Designing a minibinder against a Paenibacillus DNAase

The target is a DNAase from Paenibacillus.

Target sequence: MKSLTQTGAGAPLLDTHIHLDRYSLSDQEAIVADIRHSEVQSIISVSMDLASCKRNLELSRLYGTMVRAAFGYHPEQPVPSSAETKAMLDWMEEHADDMIAVGEVGLPYYAKLEAESEGRSWDNRPYEYLLEQFILFAKKHHKPVILHAVYEDAETACRLLEKYGVTRAHFHWFKGSRDTLLRMAGNGYYISFTPDILYEDEIRKIARLYPDHLVMTETDGPWPFEGPFAGQMTHPRMTSAVAAAWAELQGVSVLAARERLYENAVRLYGL

Starting binder sequence: SERARRRLMNFYERLKLGILFGKMDEEELDRQVAAYAYQRRNDPGFTPELRARLARVARQFREIIRRRRESQ

Every structure and every effect on binding described here comes from a computational prediction, and none is measured.

1. What is the likely effect of making K16F and S71D in the starting binder? A large gain in predicted binding. On the binder's first helix, Lys16 forms a salt bridge with the target's Asp220 and rests against Trp223. Phe16 gives up the salt bridge and lies against both Pro222 and Trp223, whose rings suit an aromatic neighbor. On the third helix, Asp71 keeps serine's contact with the target's Ser24 and also reaches Leu25, hydrogen bonding to its backbone. The binder's Phe61 loses touch with Trp223. Either mutation could account for the gain, and both are carried into the parent, the best design so far, on which the next variant is built.

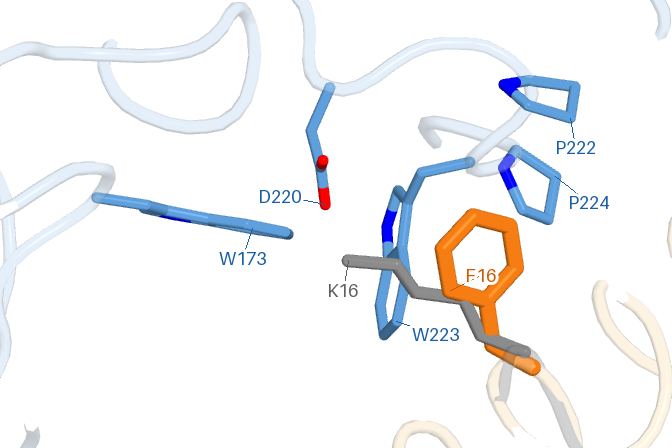
K16F, with the old side chain in gray, the new one in orange, and target residues including Asp220, Pro222 and Trp223 in blue. Dashes in these pictures mark polar contacts in a single prediction; the text follows the consensus of the predictions, so the two can differ.

2. Does the L17F variant gain or lose affinity compared with the parent? It is predicted to gain affinity. Leu17, on the first helix, leans only on the target's Glu76. Phe17 keeps that contact and extends to His74, Tyr110 and His148, so the larger ring probably fills a space lined with aromatic side chains that leucine leaves open. Elsewhere, the binder's Arg6 gains a salt bridge with the target's Glu202, while the binder's Leu20 loses contact with Met48 and Pro222. L17F joins the parent.

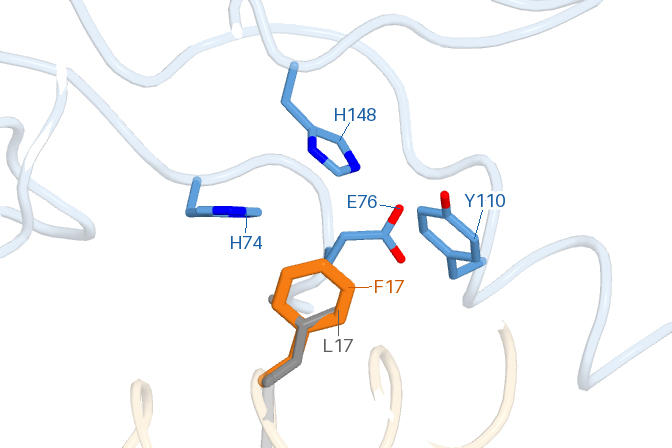
L17F among the target's His74, Glu76, Tyr110 and His148.

3. What happens to affinity when V57A is introduced? Predicted affinity holds steady. Val57, on the third helix, touches the target's Glu226, whereas the shorter alanine makes no lasting contact. The binder's Gln60 picks up a hydrogen bond to the backbone of the target's Phe225. The valine contact may be worth little, or the new bond may offset its loss. The parent keeps Val57.

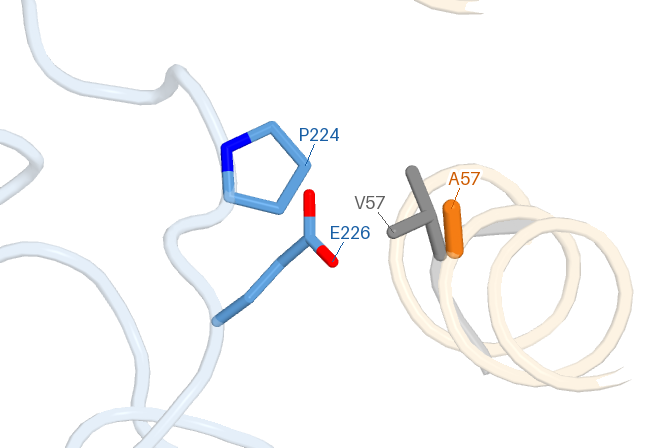
V57A with the target's Pro224 and Glu226.

4. If the binder carries R14N and Q60W, does its binding get stronger? No, it is predicted to weaken. On the first helix, Arg14 forms a salt bridge with the target's Glu114; the neutral Asn14 touches Glu114 and Tyr110 but cannot pair charges. On the third helix, Gln60 lies against the target's Pro224 and Gly231 and hydrogen bonds to the Gly231 backbone. Trp60 stays on Pro224 but trades Gly231 and that bond for contact with Gln232 and Met233. The binder's Arg5 also loses its salt bridge with the target's Glu202. The lost polar interactions may explain the decline, but this variant cannot show which mutation is responsible. Neither is kept.

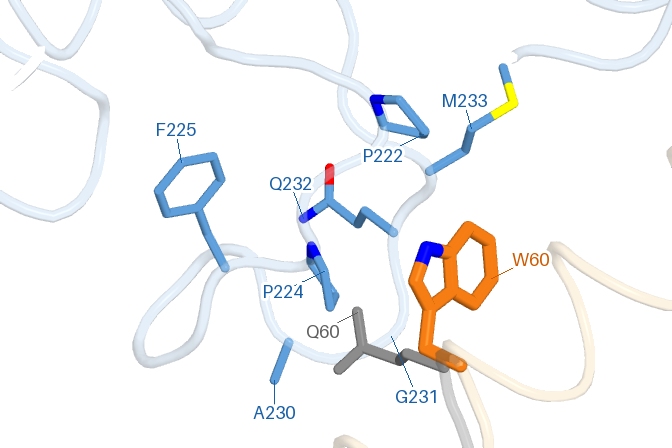
Q60W with target residues including Pro224, Gly231, Gln232 and Met233.

5. Does R14H raise, lower or preserve binding? It preserves predicted binding. His14 replaces the salt bridge to the target's Glu114 with a hydrogen bond, and the binder's Arg53 settles against the target's Glu226. A positive charge at position 14 thus seems dispensable, at least when a hydrogen bond remains. This casts some suspicion on Q60W in the previous variant, although asparagine need not behave like histidine. Arg14 stays.

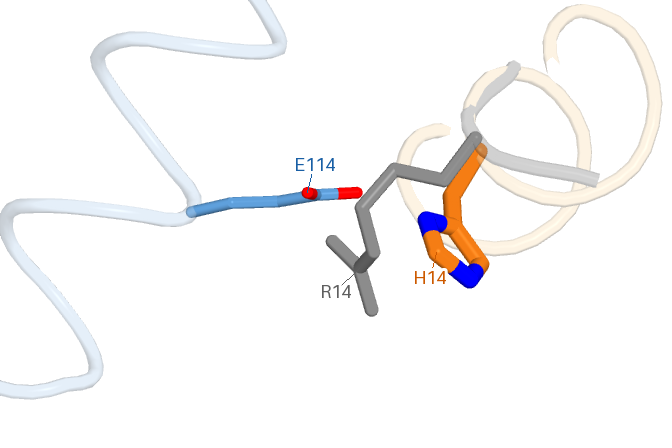
R14H beside the target's Glu114.

6. Is the F16R variant predicted to bind more strongly? No, it appears to bind more weakly. Arg16 recovers the salt bridge that lysine makes with the target's Asp220 and still touches Trp223, but it leaves Pro222. Other contacts shift too: the binder's Arg56 and Phe61 gain the target's Glu226 and Trp223, respectively, while its Arg5, Asn10 and Tyr12 lose Glu202, Tyr110 and Trp223. As the mutation stands alone, it suggests that a ring against Pro222 and Trp223 is worth more here than a charge pair, and that K16F contributes to the first gain. The parent keeps Phe16.

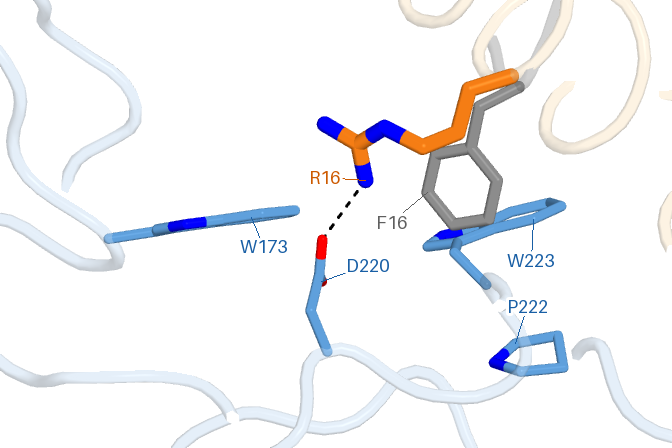
F16R with the target's Trp173, Asp220, Pro222 and Trp223.

7. What is the likely effect of Y12L? Likely a gain in binding, according to the prediction. Tyr12, on the first helix, sits against the target's Trp223, which Leu12 only grazes, and the binder's Met9 now meets that tryptophan. At the target's Glu226, the binder's Arg53 exchanges a salt bridge for simple contact and Val57 loses touch. The binder's Glu2 also comes near the like-charged Glu202 of the target. These changes do not clearly explain the gain, though a smaller residue might let the helix sit better around Trp223. Y12L is carried forward.

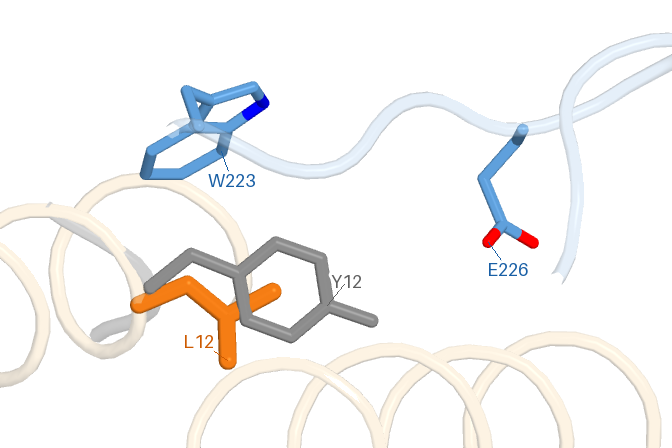
Y12L with the target's Trp223 and Glu226.

8. Does the variant with F21L and F61L gain or lose affinity? Neither; computed affinity is conserved. On the first helix, Phe21 touches the target's Met48, His74, Glu76 and Gln77, while Leu21 retains only Met48 and Gln77. On the third helix, Leu61 keeps the target's Pro224 but no longer reaches Trp223. Neighbors may compensate, since the binder's Leu12 closes on Trp223 and its Leu20 on Met48 and Pro222. Both phenylalanines remain in the parent.

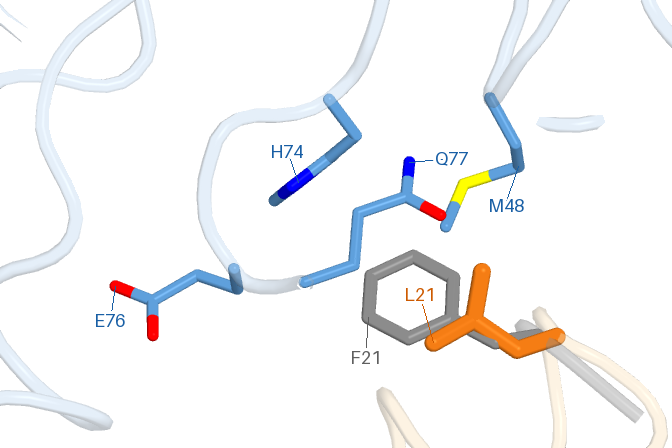
F21L with the target's Met48, His74, Glu76 and Gln77.

9. What happens to affinity when N10Q and R68K are introduced together? Modeled affinity stays level. On the first helix, Gln10 touches the target's Tyr110 and Leu113 just as asparagine does. On the third, Arg68 lies along the target's Arg22, Tyr23 and Ser24, close to the positive charge of Arg22. Lys68 still touches Arg22 and hydrogen bonds to the backbone of Asp21 and Tyr23. Both mutations conserve side-chain chemistry, which may be why so little changes. Neither is adopted.

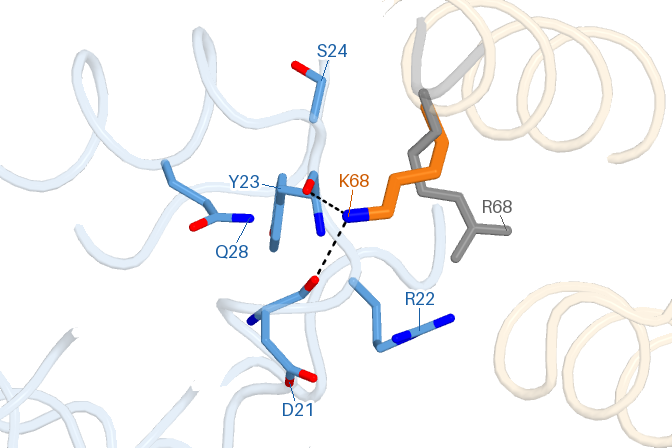
R68K with target residues including Asp21, Arg22, Tyr23 and Ser24.

10. If the binder carries M9V, does its binding get stronger? No, it is expected to stay about the same. Met9, on the first helix, reaches the target's Trp223, whereas the shorter valine only brushes Glu200. The binder's Phe61 also parts from Trp223, and its Arg68 from the target's Arg22. The contacts do not explain why these losses are tolerated, though they may simply be minor. Met9 stays.

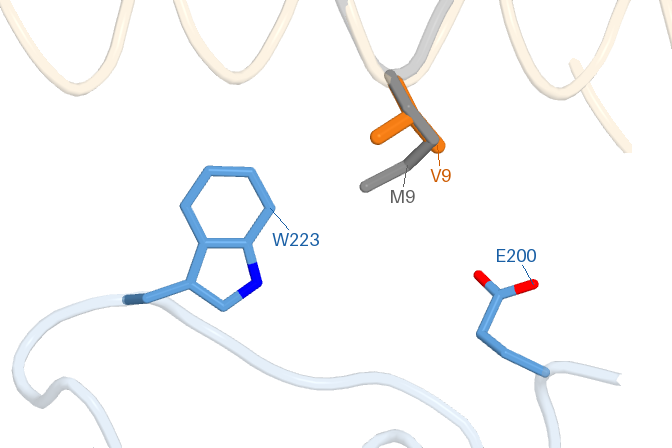
M9V with the target's Glu200 and Trp223.

11. Does F17Y raise, lower or preserve binding? Binding is preserved in the prediction. Like phenylalanine, Tyr17 nestles among the target's His74, Glu76, Tyr110 and His148. The shared ring seems to do the work, and the added hydroxyl brings no evident benefit. The parent keeps Phe17.

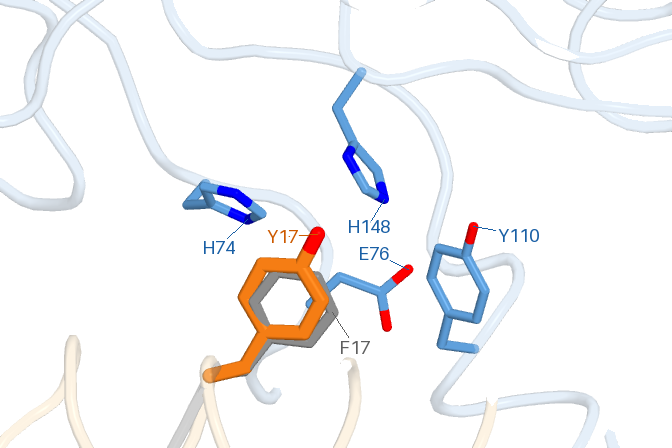
F17Y among the target's His74, Glu76, Tyr110 and His148.

12. Is the S1D variant predicted to bind more strongly? No, it appears comparable. Position 1 lies in a loop at the binder's N terminus, where neither serine nor aspartate holds a contact with the target, so the new charge presumably has nothing to act on. The parent is unchanged.

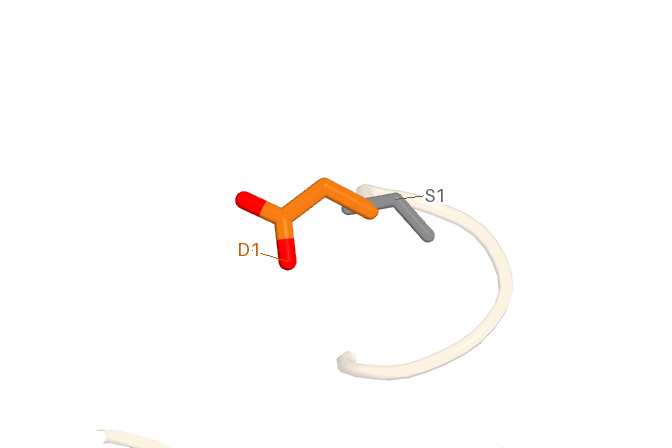
S1D, with no target residue near enough to be drawn.

13. What is the likely effect of F17H together with K23R? No real change in predicted binding. His17 keeps the target's Glu76 and Tyr110 but loses His74 and His148. Binder position 23, in a loop, has no stable target contact as either lysine or arginine. The binder's Arg6 also loses its salt bridge with the target's Glu202, and its Phe61 leaves Trp223. Phenylalanine, tyrosine and histidine at position 17 all reach Tyr110 while leucine does not, so a flat ring against that residue may matter most, although histidine is not tested alone. Neither mutation is kept.

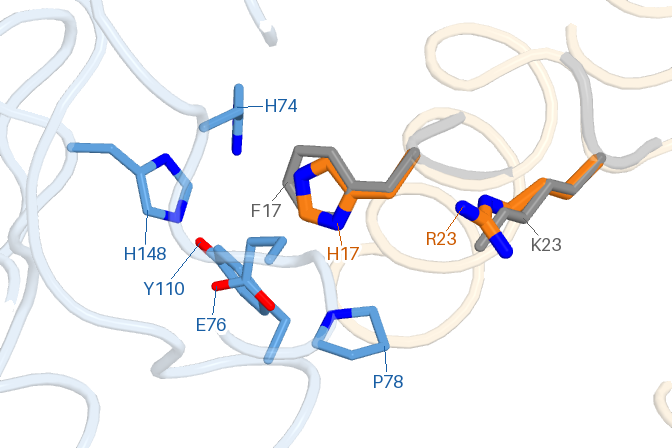
F17H and K23R with target residues including His74, Glu76, Tyr110 and His148.

14. Does the E13Y variant gain or lose affinity? Neither; predicted affinity is about that of the parent. Glu13, on the first helix, touches the target's Tyr110 and Trp223, and Tyr13 adds Trp173 and Lys175. The binder's Arg68 gains a hydrogen bond to the backbone of the target's Arg22, while its Arg14 fits less closely against Glu114. Covering more surface does not by itself improve a design, and Glu13 stays.

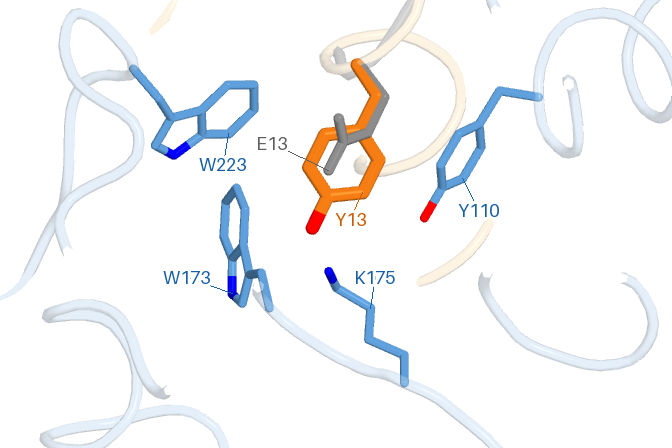
E13Y with the target's Tyr110, Trp173, Lys175 and Trp223.

The best design overall is variant 7, which carries Y12L, K16F, L17F and S71D. It is predicted to bind far better than the starting binder, and its interface is modeled with confidence.

Final binder sequence: SERARRRLMNFLERLFFGILFGKMDEEELDRQVAAYAYQRRNDPGFTPELRARLARVARQFREIIRRRREDQ

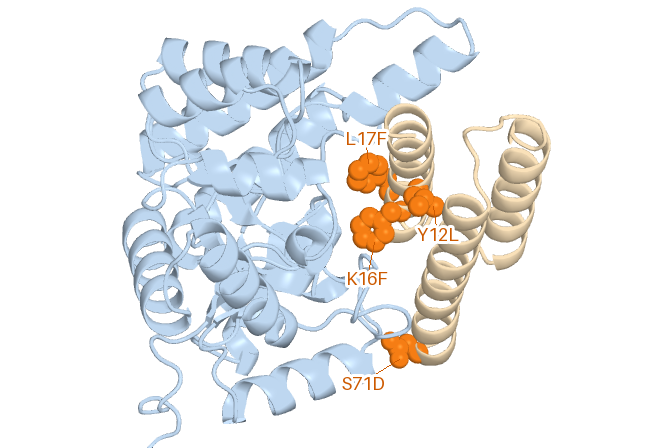
The final complex, with the target in pale blue, the binder in pale orange, and side chains that differ from the start as orange spheres.

The predictions favor a binder whose first helix presents aromatic rings at the heart of the interface: phenylalanine at position 16 against the target's Pro222 and Trp223, and phenylalanine or tyrosine at 17 against His74, Glu76, Tyr110 and His148, with histidine apparently tolerated. Position 12 does better with leucine than with tyrosine. Binder positions 20, 21, 61 and 64 extend the nonpolar surface, and leucine seems sufficient at 21 and 61.

Around this core, the favored design is polar. Its Arg5, Arg6 and Arg53 meet the target's acidic Glu200 and Glu202 patch, its Arg56 pairs with Glu226, and its Arg67 with Asp27. Position 14 can engage the target's Glu114 with arginine or histidine, and the binder's Asp71 bonds to the Leu25 backbone, though its separate value is unknown. Positions 1, 9, 13 and 57 tolerate the mutations tried. The predictions argue against trading the ring at 16 for a positive charge, leaving leucine at 17, or combining asparagine at 14 with tryptophan at 60.